# Designing an antibody Fv against a Psychrobacter DUF2188 protein

The target is a DUF2188 domain-containing protein from Psychrobacter, possibly one domain of it.

Target sequence: MNTKLSGNDLTLAMLERGDEQVWCAVSHKSAEHAMETIINVSSDFIMHIVAFEDGHFLCKEGGRWKYAIPIKKAELTQEEVGL

Starting Fv, numbered sequentially along each chain: VH: QVQLPESGPRLVKPSETLSLTCSVSGESISGSLRAWTWIRQHPGKGLEWIGNIFVSGIDAYSPSLKTRLTISIDTSKNQFYLRLNSATAADTAVYYCARFSYTEDDNGQIVLEDAVWGQGTTVTVSS VL: DIVMTQSPLSLPVTPGEPASISCRSSQSLYSEYRPTSLDWYLQKPGQSPQLLIYLVSKRYSGVPDRFSGSGSGTYFTLKISRVEAEDVGVYYCMQTFNKYPTFGQGTKVEIK

The predicted pose of the binder on its target:
Amino acid sequence: MNTKLSGNDLTLAMLERGDEQVWCAVSHKSAEHAMETIINVSSDFIMHIVAFEDGHFLCKEGGRWKYAIPIKKAELTQEEVGL
Amino acid sequence: QVQLPESGPRLVKPSETLSLTCSVSGESISGSLRAWTWIRQHPGKGLEWIGNIFVSGIDAYSPSLKTRLTISIDTSKNQFYLRLNSATAADTAVYYCARFSYTEDDNGQIVLEDAVWGQGTTVTVSS
Amino acid sequence: DIVMTQSPLSLPVTPGEPASISCRSSQSLYSEYRPTSLDWYLQKPGQSPQLLIYLVSKRYSGVPDRFSGSGSGTYFTLKISRVEAEDVGVYYCMQTFNKYPTFGQGTKVEIK
Repeated sequence: MNTKLSGNDLTLAMLERGDEQVWCAVSHKSAEHAMETIINVSSDFIMHIVAFEDGHFLCKEGGRWKYAIPIKKAELTQEEVGL
Repeated sequence: QVQLPESGPRLVKPSETLSLTCSVSGESISGSLRAWTWIRQHPGKGLEWIGNIFVSGIDAYSPSLKTRLTISIDTSKNQFYLRLNSATAADTAVYYCARFSYTEDDNGQIVLEDAVWGQGTTVTVSS
Repeated sequence: DIVMTQSPLSLPVTPGEPASISCRSSQSLYSEYRPTSLDWYLQKPGQSPQLLIYLVSKRYSGVPDRFSGSGSGTYFTLKISRVEAEDVGVYYCMQTFNKYPTFGQGTKVEIK
């Protein structure tokens, strides 16, 4: 079970391993929408994710996002973090 | 094969709206991670990025033009559009539509994959 | 806005000899969260621009290996190891870093 994590699952895994915050591109719509903000838009949609609650990522900047995609990735597997 | 012909009036009077259409063939405009882009080139000058739009609704406009500029997309017609209000002689240029496509690399970073340009259409703003 | 400054603006060349074009950005194009998005385009006479190099140094499909790109931070270079007659035209660098994309002013390469 060494599937490489990505997207929301990777953000969750980084929080689970104890990271205090995760740099993420964020979106209410989709992972693709979040990634497109990186192409076109400045840091306005790049947030420090600190928790996950009730299906939403909570950011240090004050807000809730359905999608949070790490912009500085780590290799993690489902086995390593129990996902 | 992807092609991006531009169309619209070649002569625009000052103060009127410059309107162009890019018709997309050989691919669906509905795909994600594609920047549907307008770029212009003034006579004897270099290239100027004007703005783009993603089908998701994310758009970006050149700061010098953003107060007059709208870019929009119609997925049912497989087209995207340029509207530049209050045209002046300074808007005389060859206008290109272009599509930049992006992908996620092995490290999860968003990188350019491909770029396709239209043939360009000349628009003159003159009385 | 990030201003891209190319040098030289005009580059007469003799076929078979090397050529080098530089592009300097008004601020660093380094990002800790994505690769440097610095691209090179060639606009041949009477044609639309075509992609040559992307991500500083990666050759686009079908581009001959005599074209190479390098650089980091604020200074970037396109090199042509042996110029051919078909290489004439205007070369542009373009940045797509976290700001609005901008082009350099262009370098016209022509045969002496």

Every structure and every effect on binding described here is computed, not measured.

## Heavy-chain S32H/G108E

Q: The starting Fv is the first template, the design to beat. Its heavy-chain S32 rests against target E32, and the heavy-chain G108 backbone hydrogen-bonds to target K73. What does S32H/G108E do?

A: Predicted affinity is about the same, and the template stays. The mutant's position on the target is too uncertain to show what either new side chain does.

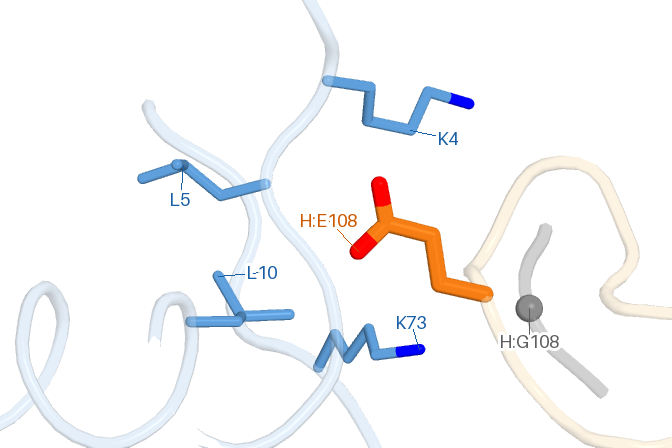
Heavy-chain G108E near target K4, L5, L10 and K73, with the old residue gray, the new one orange and the target's residues blue. In every panel, a dashed line is a polar contact in that particular model; the discussion ignores those that don't recur across predictions.

## Heavy-chain E104L, light-chain Y30F

Q: Heavy-chain E104 forms a salt bridge with target K73, while light-chain Y30 has no lasting contact. How do E104L and Y30F fare?

A: The mutant is a better predicted binder and becomes the template. L104 lies against target M35, F30 still has no partner, and light-chain Y33 gains contact with target S43. Covering a nonpolar methionine may be worth more than the salt bridge, though neither change is tested alone.

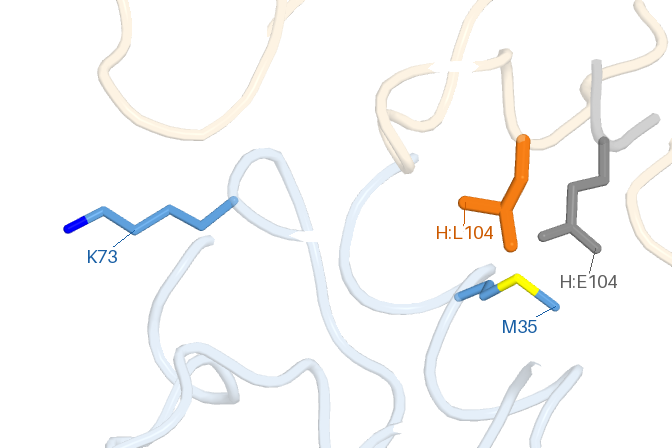
Heavy-chain E104L with target M35 and K73.

## Heavy-chain S56M/N107Y

Q: Heavy-chain S56 hydrogen-bonds to target E36, and heavy-chain N107 grazes target K72. What follows from S56M/N107Y?

A: Predicted affinity falls, so both changes are dropped. M56 meets target H33, Y107 still only grazes K72, and heavy-chain L33 loses its packing against target E36. Methionine cannot replace the serine hydroxyl, so a looser hold on E36 is a likely cause.

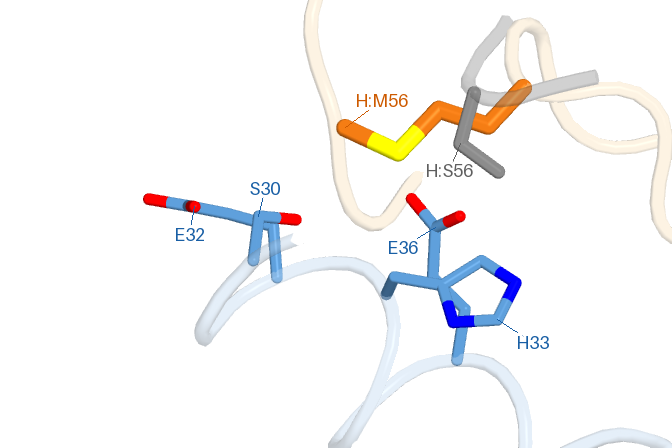
Heavy-chain S56M with target S30, E32, H33 and E36.

## Heavy-chain L33P/F54K/G108F

Q: Heavy-chain L33 touches target M35 and E36, with a backbone hydrogen bond to the latter. Heavy-chain F54 covers target E36, I39 and N40, and heavy-chain G108 now skims target P70, I71 and K72. What about L33P/F54K/G108F?

A: This is a far poorer predicted binder, and the template stands. No reliable pose emerges, but proline lacks a backbone NH and restricts the loop, while lysine puts a charge where an aromatic ring sat. Either could contribute, as could the bulk of F108.

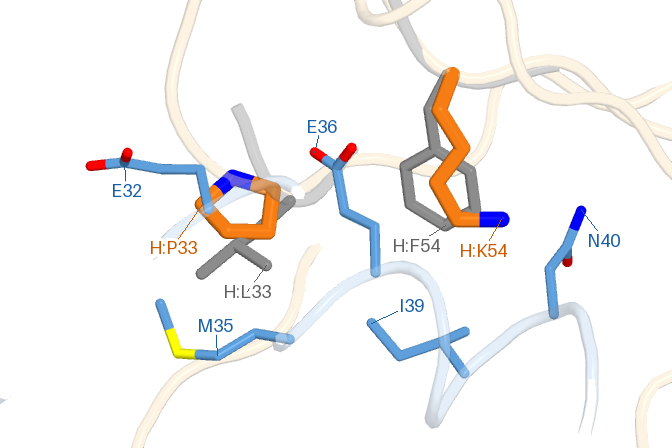
Heavy-chain L33P/F54K, laid onto the template's pose, with target E32, M35, E36, I39 and N40.

## Heavy-chain D106I/N107V, light-chain Y33D

Q: Heavy-chain D106 and N107 brush target K4 and K72, respectively. Light-chain Y33 contacts target S43 and I46 and hydrogen-bonds to S43. What happens with D106I/N107V and Y33D?

A: The changes are predicted to destabilize the complex and are not kept. The new contacts are uncertain. Replacing a ring with a charge beside nonpolar target I46 may be costly, but the heavy-chain changes could also matter.

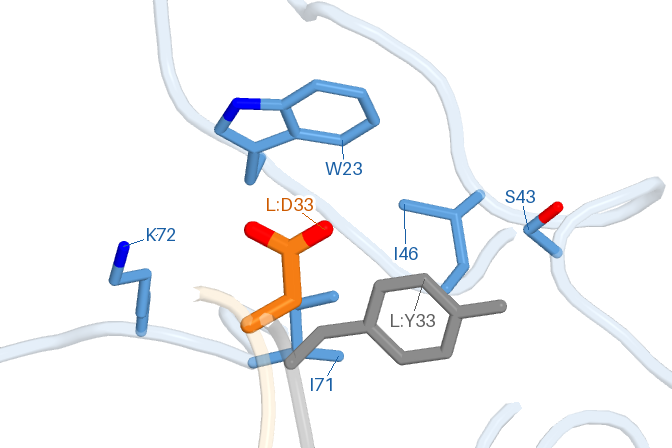
Light-chain Y33D with target W23, S43, I46, I71 and K72.

## Heavy-chain I58N/Y102I

Q: Heavy-chain I58 lies across target H33, E36, T37 and N40, and heavy-chain Y102 leans on target I39. How does I58N/Y102I compare?

A: It is a poorer predicted binder and is set aside. With no dependable placement, the reason is a guess: polar asparagine may fit the helix surface less well, or isoleucine may not reach as far as tyrosine.

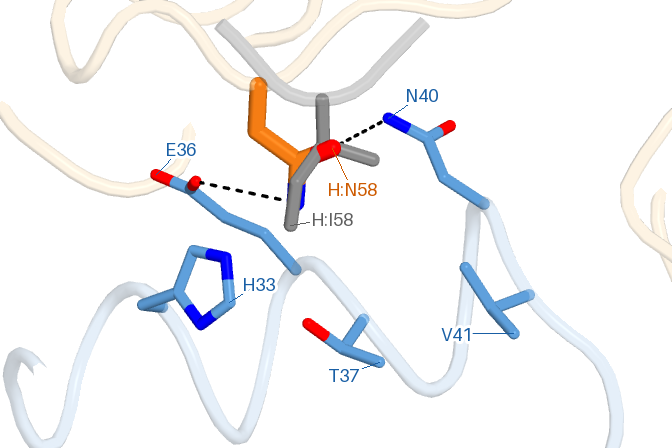
Heavy-chain I58N with target H33, E36, T37, N40 and V41.

## Heavy-chain I110L

Q: Heavy-chain I110 sits against target M35, I38 and I39. What does swapping it for its isomer, I110L, do?

A: Predicted affinity falls, and isoleucine stays. Leucine touches the same residues, so the contacts do not explain the result. Its different branching may fit slightly differently in this template.

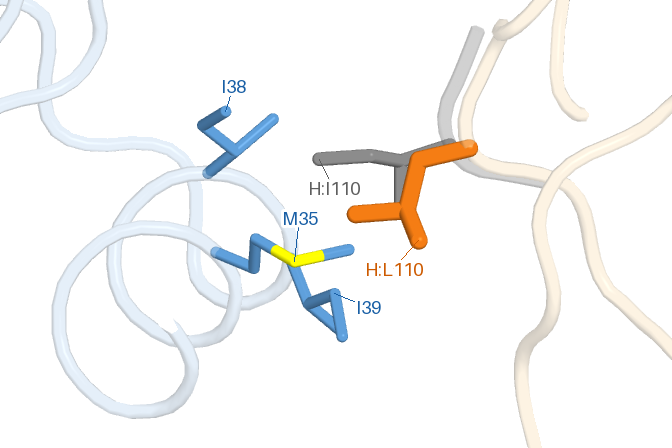
Heavy-chain I110L with target M35, I38 and I39, the old binder laid onto the new pose.

## Heavy-chain G108L

Q: Heavy-chain G108 makes only glancing contact with target P70, I71 and K72. What comes of G108L?

A: The change is predicted to stabilize the complex and enters the template. L108 nestles against target L10, P70 and I71, and its backbone hydrogen-bonds to that of target K72. Light-chain E32 also gains a salt bridge to target K73, and light-chain R34 a hydrogen bond to the target I39 backbone. Leucine probably covers a hydrophobic patch that glycine leaves open.

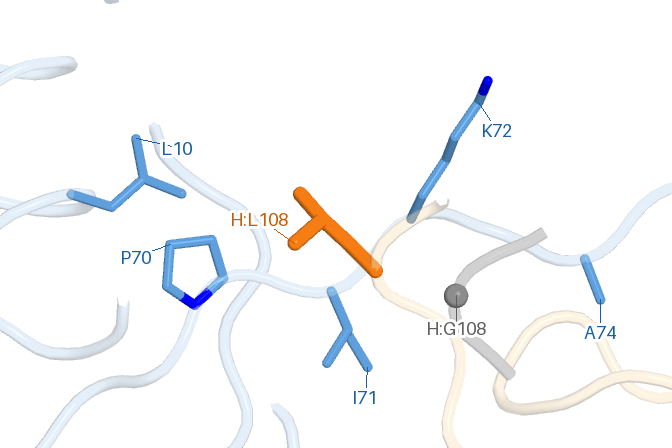
Heavy-chain G108L with target L10, P70, I71, K72 and A74.

## Heavy-chain L108I, light-chain S57D

Q: Heavy-chain L108 covers target L10, P70 and I71. Light-chain S57 touches target E79 and hydrogen-bonds to the backbone of target E79 and E80. How do L108I and S57D perform?

A: The mutant is a poorer predicted binder, leaving the template as it is. I108 keeps the other contacts but misses L10, and D57 has no stable partner. The recently gained bonds from light-chain E32 and R34 vanish, although light-chain F30 reaches target A74 and E75. Isoleucine's shorter reach and repulsion between aspartate and the target's glutamates are both plausible causes.

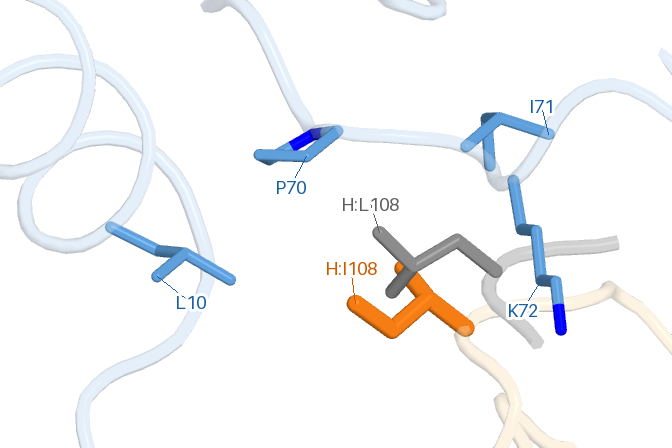
Heavy-chain L108I with target L10, P70, I71 and K72.

## Heavy-chain L104M/I110L

Q: Heavy-chain L104 touches target M35, and heavy-chain I110 touches target M35, I38 and I39. What is the effect of L104M/I110L?

A: Predicted affinity holds roughly level, and the template is retained. Both positions keep their partners. Since I110L alone was unfavorable in an earlier template, methionine may compensate, or the presence of heavy-chain L108 may make the swap easier to tolerate.

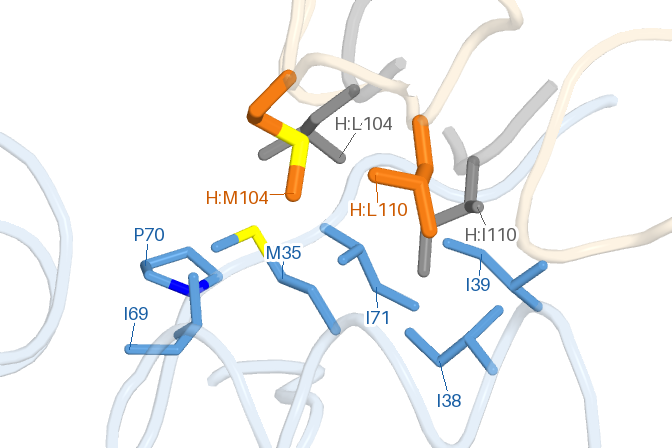
Heavy-chain L104M/I110L with target M35, I38, I39, I69, P70 and I71.

## Heavy-chain L108D, light-chain E32W

Q: Heavy-chain L108 occupies the patch at target L10, P70 and I71. Light-chain E32 pairs with target K73 and shares a backbone hydrogen bond with target A74. What do L108D and E32W bring?

A: Predicted affinity falls sharply, and neither change is kept. D108 leaves the patch, loses the backbone bond to target K72 and merely brushes target K4. W32 keeps the A74 bond and meets target W23 and K73, but cannot form a salt bridge. A carboxylate probably suits the hydrophobic patch poorly, and the lost charge pair may add to the cost.

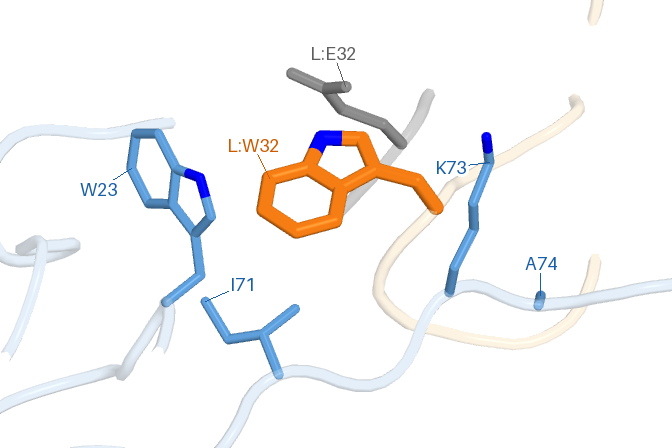
Light-chain E32W with target W23, I71, K73 and A74.

## Heavy-chain S56D/L108D, light-chain R34H

Q: Heavy-chain S56 hydrogen-bonds to target E36, heavy-chain L108 fills its patch, and light-chain R34 bonds to the target I39 backbone. Where do S56D/L108D and R34H lead?

A: They are predicted to destabilize the complex greatly and are discarded. The mutant cannot be placed with confidence. Aspartate at 108 is again suspect, but D56 may also repel target E36, and histidine may be too short to replace arginine.

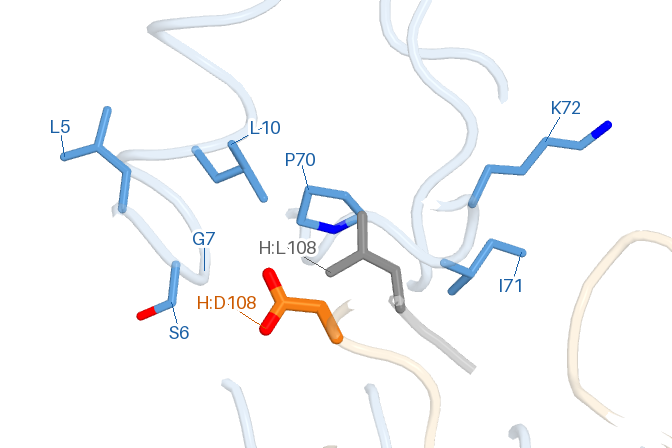
Heavy-chain L108D with target residues including L10, P70, I71 and K72.

## Heavy-chain G31R/I58V, light-chain E32D

Q: Heavy-chain G31 has no regular partner, heavy-chain I58 spans target H33, E36, T37 and N40, and light-chain E32 engages target K73 and A74. What results from G31R/I58V with E32D?

A: Predicted binding is essentially unchanged, so the template remains. R31 finds no partner, and V58 keeps all but T37. D32 retains the backbone bond to A74 but loses the salt bridge, while light-chain F30 gains contact with target A74. Small gains and losses may cancel.

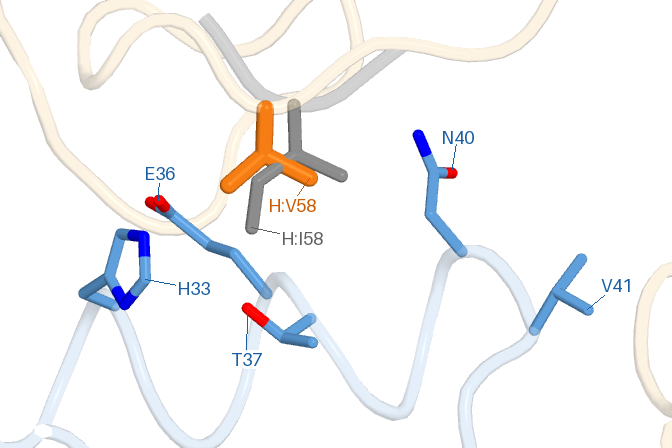
Heavy-chain I58V with target H33, E36, T37, N40 and V41.

## Heavy-chain G31R/I58V, light-chain Y33V

Q: Light-chain Y33 lies against target W23, S43 and I46 and hydrogen-bonds to S43. What if Y33V accompanies the same heavy-chain G31R/I58V pair?

A: Predicted affinity rises, and all three changes join the template. V33 gives up S43 and sits among target W23, I38 and I46. V58 touches target E36, T37 and N40, while R31 stays free. Heavy-chain I110 reaches target I71 and light-chain F30 reaches target A74 and E75, as some light-chain contacts with target E79 and E80 disappear. Comparison with the previous mutant suggests that valine suits this hydrophobic cluster, although that mutant also carried E32D.

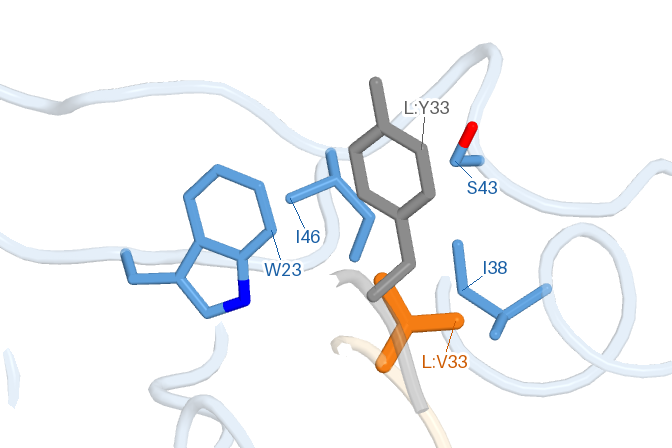
Light-chain Y33V with target W23, I38, S43 and I46.

## Heavy-chain A35S, light-chain F97S/N98R

Q: Heavy-chain A35 and light-chain F97 and N98 make no persistent contact with the target. What do A35S and F97S/N98R do?

A: The mutant is a better predicted binder and becomes the template. S35 has no partner, and S97 and R98 only graze target V41. Heavy-chain Q109 gains contact with target K72, while light-chain K99 loses target N40. These shifts do not clearly explain the gain.

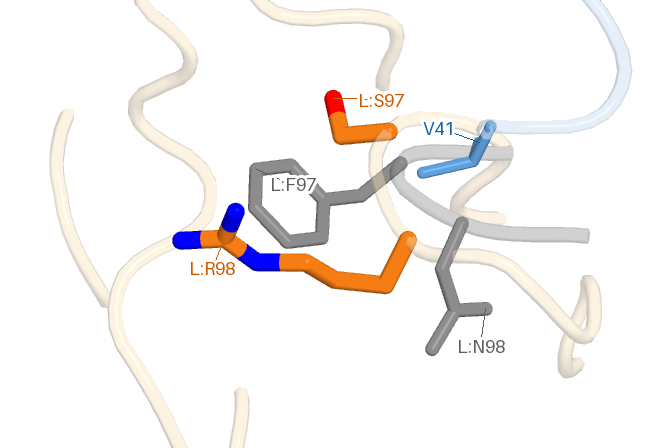
Light-chain F97S/N98R with target V41.

## The resulting design

This last template is the best overall and a far better predicted binder than the start. It carries heavy-chain G31R/A35S/I58V/E104L/G108L and light-chain Y30F/Y33V/F97S/N98R.

Final sequence: VH: QVQLPESGPRLVKPSETLSLTCSVSGESISRSLRSWTWIRQHPGKGLEWIGNIFVSGVDAYSPSLKTRLTISIDTSKNQFYLRLNSATAADTAVYYCARFSYTLDDNLQIVLEDAVWGQGTTVTVSS VL: DIVMTQSPLSLPVTPGEPASISCRSSQSLFSEVRPTSLDWYLQKPGQSPQLLIYLVSKRYSGVPDRFSGSGSGTYFTLKISRVEAEDVGVYYCMQTSRKYPTFGQGTKVEIK

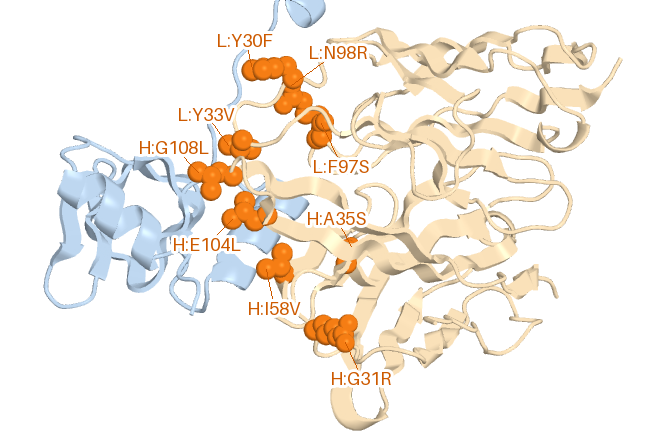
The final complex, with the target pale blue, the binder pale orange and side chains that differ from the start as orange spheres.

## What this target wants from a binder

The predictions favor well-fitted nonpolar side chains on the target's hydrophobic surfaces. The clearest case is leucine at heavy-chain 108, against target L10, P70 and I71. Around target M35, I38 and I39, they favor isoleucine at heavy-chain 110, alongside heavy-chain L33, F54, Y102 and L104. Valine appears to suit light-chain 33, by target W23 and I46, and either valine or isoleucine serves at heavy-chain 58. Only heavy-chain 108 and 110 are tested singly, so the other preferences are less certain.

The favored designs also keep specific polar links: heavy-chain S56 and the L33 backbone to target E36, heavy-chain N52 to target N40, and light-chain E32 to target K73. Backbone hydrogen bonds join heavy-chain 108 to target K72 and light-chain 32 to target A74.

The predictions disfavor mutants that put charged or polar residues at the packing positions heavy-chain 54, 58 and 108 or light-chain 33. They also disfavor those with proline at heavy-chain 33, without the heavy-chain S56 hydroxyl, or with aspartate facing target E36, E79 or E80.